Student: The target is the Zona occludens toxin N-terminal domain-containing protein from Sphingobacterium.

Target sequence: MKRILIIGPMGSGKTRKIKEMMSGEKNVKYMDPRLPIYYVVKKTNPKWVVLDDMDLKWLEHHMMHVNRFPRINMLFAYQGTLKELPSWVRFWDWDKIIDMSNGMTYEKDIIGEGKTESNTTF

Starting minibinder: MSEEERQRELEAELEAAFEEALRRAREAVAGISDPAERRRVRWNIMGDALDPVIDKHLDKIDDDDLEKLLIRVYTRLYDAVAKDDEDAR

All structures and outcomes here are computed predictions, not measurements.

The binder's Tyr78 lies against target Lys57, Trp58 and His61. Would Tyr78Asp hurt its grip?

Tutor: No, predicted binding holds steady. Asp78 keeps only His61, now with a hydrogen bond, which may offset losing the ring. The baseline stays.

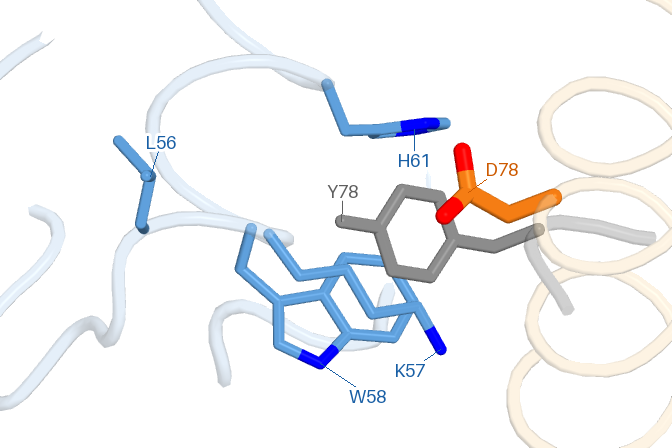
Tyr78Asp beside target Lys57, Trp58 and His61, with the old side chain gray, the new orange and the target blue. Only one of the repeated predictions is pictured each time, with dashes for its possible hydrogen bonds; the discussion ignores those that don't recur across predictions.

Student: Binder Asp51, Asp55 and Asp63 form salt bridges with target Arg68, Lys42 and Lys43, respectively. Does Asp51Gln/Asp55Asn/Asp63Met weaken or strengthen the grip?

Tutor: It weakens the modelled grip. Gln51 still hydrogen-bonds to Arg68, but all three bridges vanish, as does binder Asp59's to Lys43. Stripping so much charge opposite basic residues is probably costly.

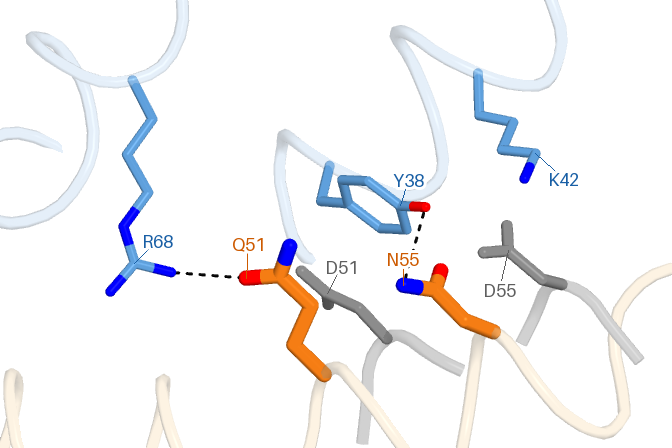
Asp51Gln and Asp55Asn with target Tyr38, Lys42 and Arg68.

Student: Binder Leu70 rests on target Pro36 and Tyr39. Removing two of those acids as well, does Asp55Phe/Asp63Ala/Leu70Tyr improve or worsen binding?

Tutor: It worsens predicted binding greatly, with no reliable placement of the binder. Crowding and lost charge are plausible causes, but there are no contacts to check.

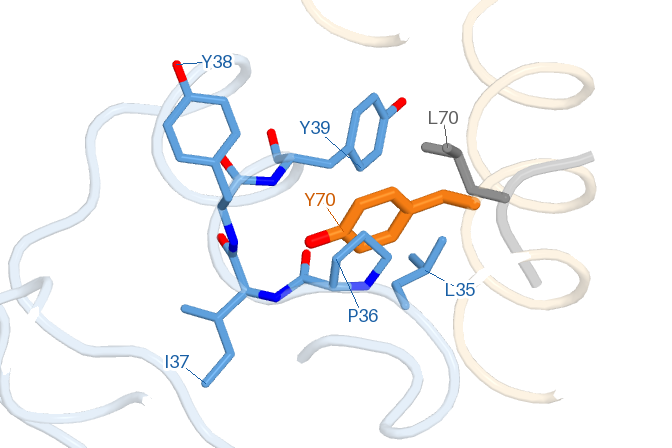
Leu70Tyr laid onto the earlier design's pose, near target Leu35, Pro36 and Tyr39.

Student: Ala36, in the binder's second helix, makes no consistent contact. Is Ala36Leu better, worse or a tie?

Tutor: Better, by prediction. Leucine reaches target Met64 and Trp88, probably burying hydrophobic surface that alanine is too short to cover. This becomes the baseline.

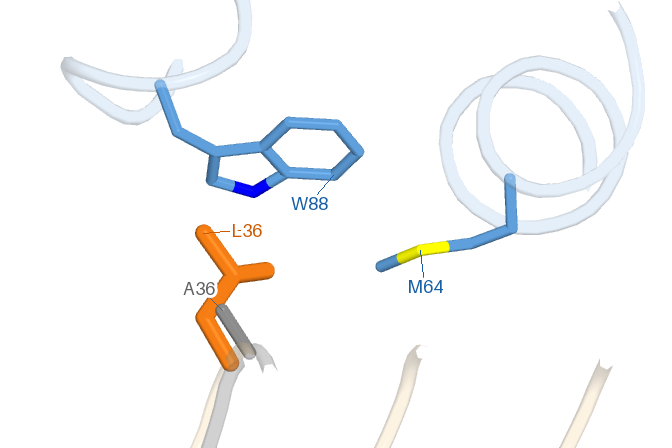
Ala36Leu with target Met64 and Trp88.

Student: Binder Asn44 grazes target Met64, His65 and Arg68, Asp51 pairs with Arg68, and Tyr78 now hydrogen-bonds to target His61. Would Asn44Arg/Asp51Ser/Tyr78Phe loosen the hold?

Tutor: Yes, the computed hold loosens. Arg44 finds no stable partner, Ser51 loses the salt bridge and Phe78 the hydrogen bond. Binder Asp79's bridge to target Lys57 also goes. These polar losses may add up.

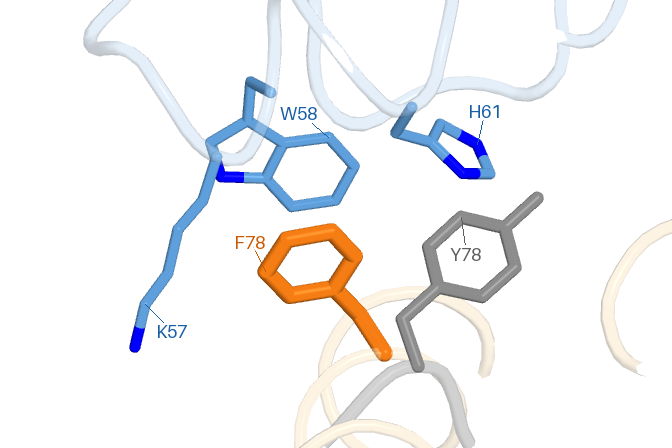
Tyr78Phe with target Lys57, Trp58 and His61.

Student: Binder Arg40 touches target Met64, while Glu67 lies against target Leu35 and Tyr39, hydrogen-bonding to the latter. With Tyr78 again losing its hydroxyl, does binding drop for Arg40Ile/Glu67Phe/Tyr78Phe?

Tutor: Yes, predicted binding drops sharply. Ile40 loses Met64, Phe67 keeps only Leu35, and Phe78 cannot hydrogen-bond. Leaving Tyr39 may matter, though no swap is isolated.

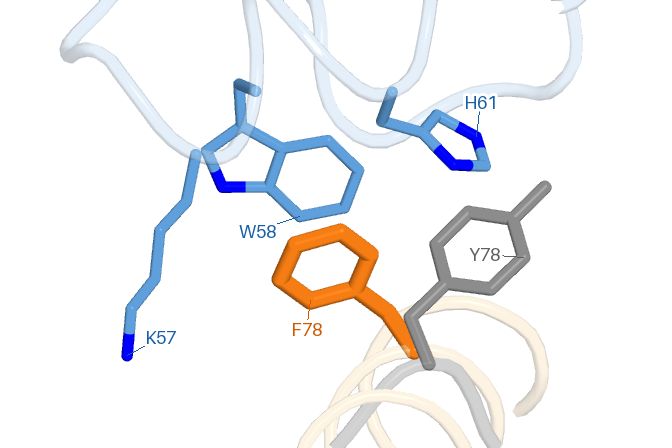
Tyr78Phe in this variant, near target Lys57, Trp58 and His61.

Student: Binder Arg39 touches target Met64 and pairs with target Glu60, and Leu58 meets target Tyr39 and Lys43. Would Arg39Val/Leu58Met/Glu67Asn hurt the grip?

Tutor: Yes, it should weaken binding. Met58 adds target Lys42, but Val39 loses Glu60, and Asn67 keeps only the hydrogen bond to Tyr39. The shorter side chains seem to forfeit more than methionine gains.

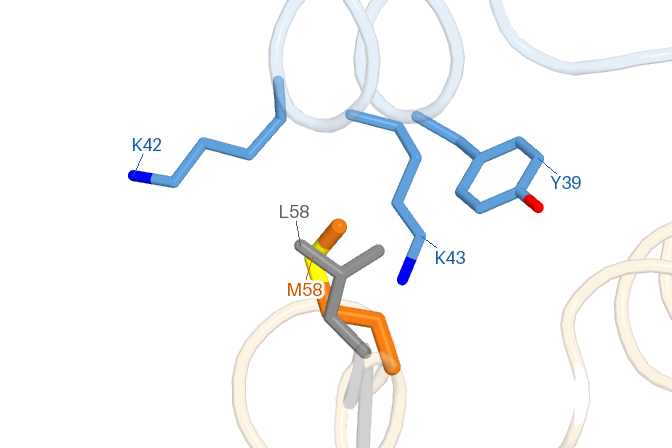
Leu58Met with target Tyr39, Lys42 and Lys43.

Student: Binder Asn44 only brushes the target. Does Asn44Gly weaken or strengthen the grip?

Tutor: Neither, the predicted grip is essentially unchanged. Gly44 hydrogen-bonds to target Arg68 through its backbone, so the side chain appears dispensable. The baseline keeps asparagine.

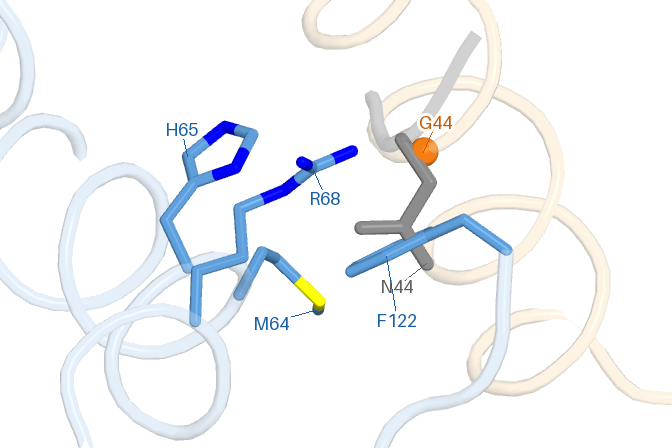
Asn44Gly near target Met64, His65 and Arg68.

Student: Binder Arg39 and Arg40 both touch target Met64, and Asp63 pairs with target Lys43. Does Arg39His/Arg40Tyr/Asp63Lys improve or worsen binding?

Tutor: It worsens modelled binding. Both rings retain Met64, but His39 loses the bridge to target Glu60, and Lys63 gives up Lys43, merely skimming target Tyr39. Breaking these charge pairs is the likely cost.

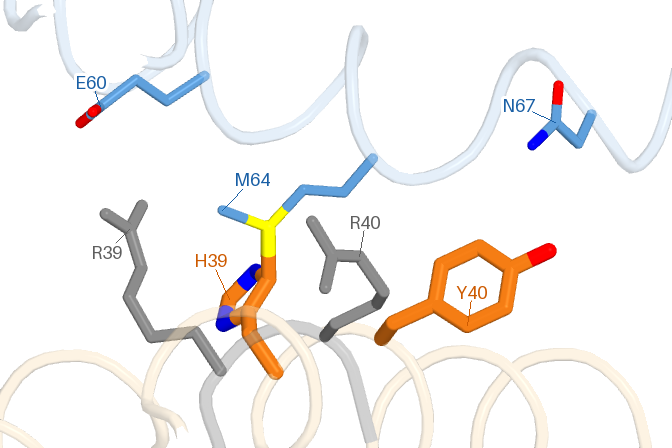
Arg39His and Arg40Tyr near target Glu60, Met64 and Asn67.

Student: Binder Asp51 touches target Tyr38 as well as bridging to Arg68. How would you tag Asp51Asn: better, worse or tie?

Tutor: A predicted tie, so the baseline stands. Asn51 keeps Tyr38 and loses the bridge, which seems expendable alone, perhaps because binder Asp48 also pairs with Arg68.

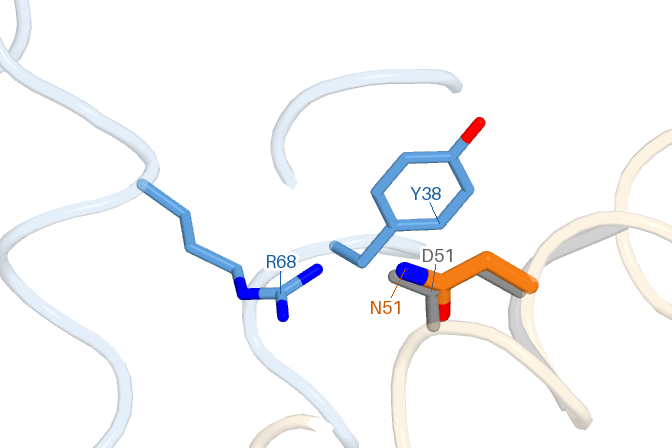
Asp51Asn with target Tyr38 and Arg68.

Student: Leu66, in the binder's third helix, sits against target Tyr39. Would you expect Leu66Arg to loosen the hold?

Tutor: Yes, the computed hold is far looser. Arg66 still touches Tyr39 and even hydrogen-bonds to it, but brings positive charge close to target Lys43, which binder Leu58 no longer touches. Repulsion and poorer hydrophobic packing probably outweigh the new bond.

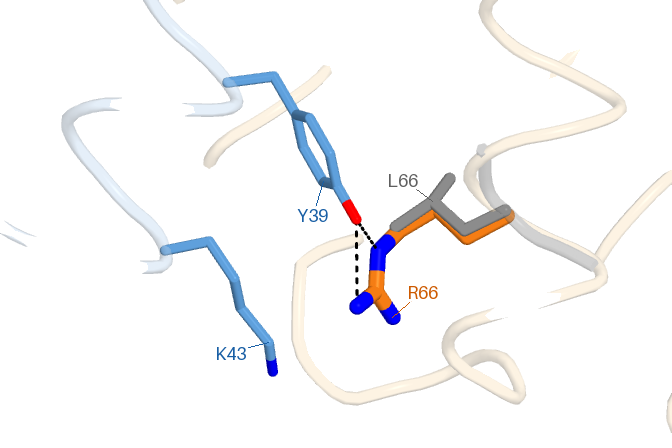
Leu66Arg with target Tyr39 and Lys43.

Student: Binder Leu36 covers target Met64 and Trp88, Asn44 is marginal, and Glu67 spans target Leu35 and Tyr39. Does binding drop with Leu36Asp/Asn44Ser/Glu67Ala?

Tutor: Yes, steeply, in the prediction. Asp36 loses Met64, Ser44 has no lasting contact, and Ala67 loses Leu35 and the hydrogen bond. Since glycine is tolerated at 44, I suspect the charge on a hydrophobic patch, the truncation at 67, or both.

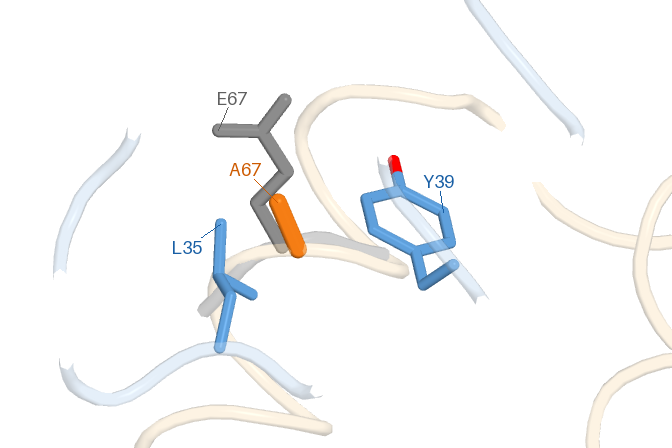
Glu67Ala with target Leu35 and Tyr39.

Student: Binder Ala82 has no regular partner on the target. Would Ala82Arg hurt the grip?

Tutor: No, binding is expected to hold steady, and the baseline remains. Arg82 approaches target Lys57, but these like charges seem harmless, perhaps because they can stay solvated at the interface's edge.

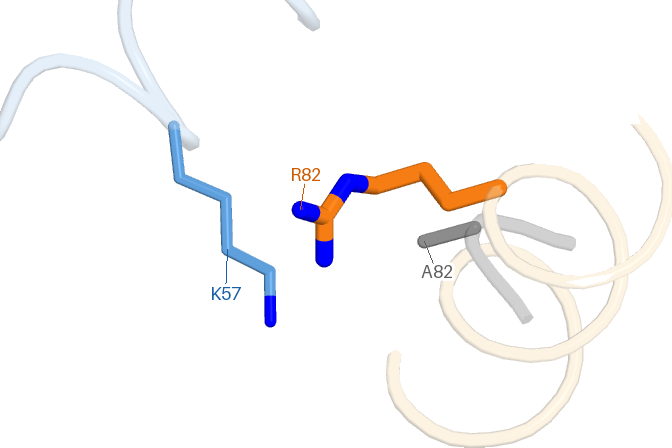
Ala82Arg with target Lys57.

Student: Binder Asp55 hydrogen-bonds to target Tyr38 and pairs with target Lys42. Does Asp55Asn weaken or strengthen the grip?

Tutor: Neither, by prediction, so aspartate stays. Asn55 loses both bonds but still touches Tyr38. That suggests the earlier Asp51Gln/Asp55Asn/Asp63Met variant suffers from its other swaps or from combined losses.

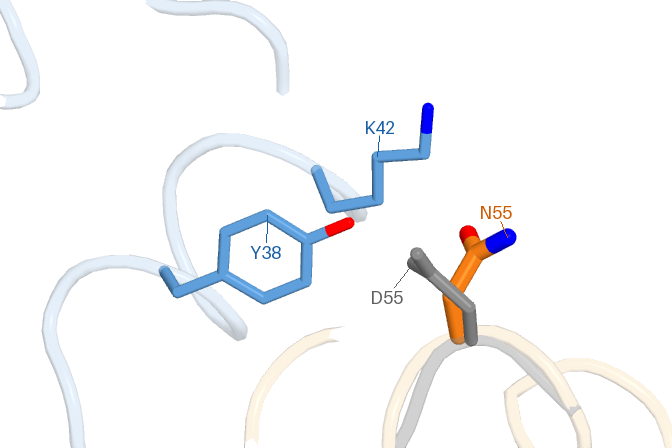
Asp55Asn with target Tyr38 and Lys42.

Student: Binder Trp43 lies across target His61, Met64 and His65, Tyr74 meets target Pro36, and Ala82 is unengaged. Does Trp43Ser/Tyr74Phe/Ala82Arg improve or worsen binding?

Tutor: It improves predicted binding and becomes the baseline. Ser43 retains Met64 and His65, Phe74 retains Pro36, and Arg82 rests against target Lys57. Binder Tyr78 loses target Trp58 and its hydrogen bond to His61. The contacts don't explain the gain. Ala82Arg alone is neutral, which points to the other swaps or the combination.

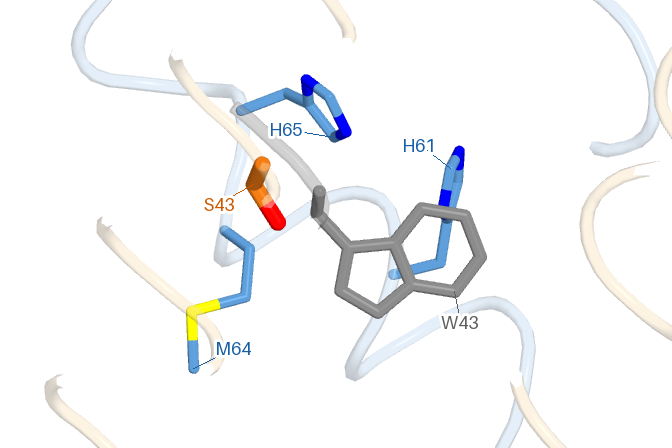
Trp43Ser with target His61, Met64 and His65.

Student: Binder Asp63 pairs with target Lys43, Leu66 meets target Tyr39, and Tyr78 now touches only target His61. Is Asp63Glu/Leu66Pro/Tyr78Lys better, worse or a tie?

Tutor: Much worse, as modelled. Lys78 reaches His61 and target Trp58, but Glu63 touches Lys43 without bridging, Pro66 leaves Tyr39, and binder Leu70 loses target Pro36. Proline may distort the third helix, though the swaps cannot be separated.

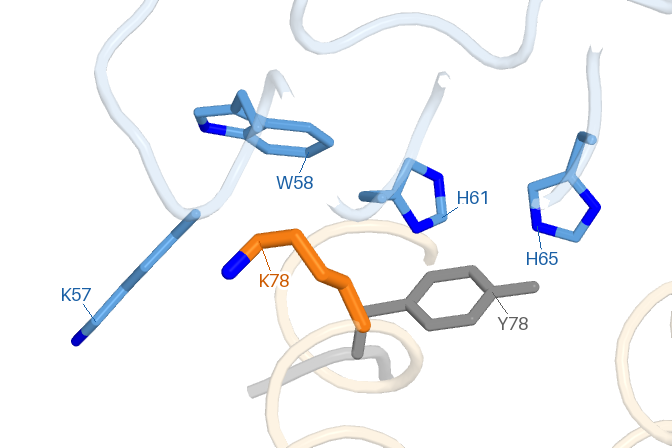
Tyr78Lys near target Lys57, Trp58, His61 and His65.

Student: Which design comes out best overall?

Tutor: The one carrying Ala36Leu/Trp43Ser/Tyr74Phe/Ala82Arg, with a confidently modelled interface and far better predicted binding than the start.

Final sequence: MSEEERQRELEAELEAAFEEALRRAREAVAGISDPLERRRVRSNIMGDALDPVIDKHLDKIDDDDLEKLLIRVFTRLYDAVRKDDEDAR

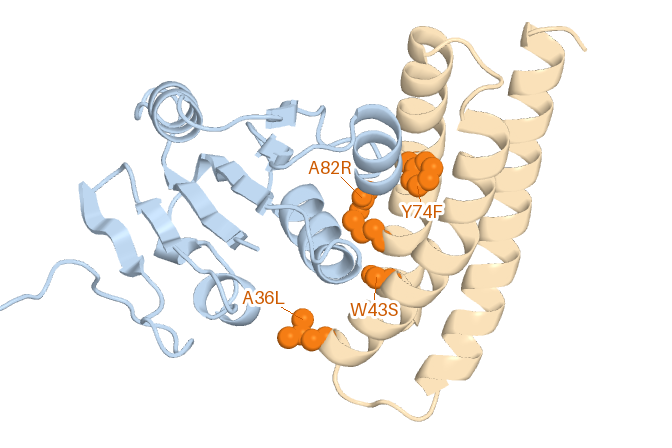
The final complex, target pale blue and binder pale orange, with side chains that differ from the start as orange spheres.

Student: What does this target want from a binder?

Tutor: The predictions favor hydrophobic cover in two places. Binder Leu36 fits target Met64 and Trp88, while binder Ile54, Leu58, Leu66, Leu70, Ile71 and Phe74 cover the surface around target Leu35, Pro36 and Tyr39. The single swaps at 36 and 66 give the clearest evidence.

They also favor keeping binder Glu67 against target Tyr39, Arg39 paired with target Glu60, and Asp63 with target Lys43. Every variant changing these fares worse, although always with other swaps present. Binder positions 51 and 55 each accept asparagine, 44 accepts glycine, 78 accepts aspartate, and 43 needs no large ring.

Avoid positive charge near target Lys43 and, more tentatively, an acid at binder position 36, proline at 66, or removing several salt bridges at once.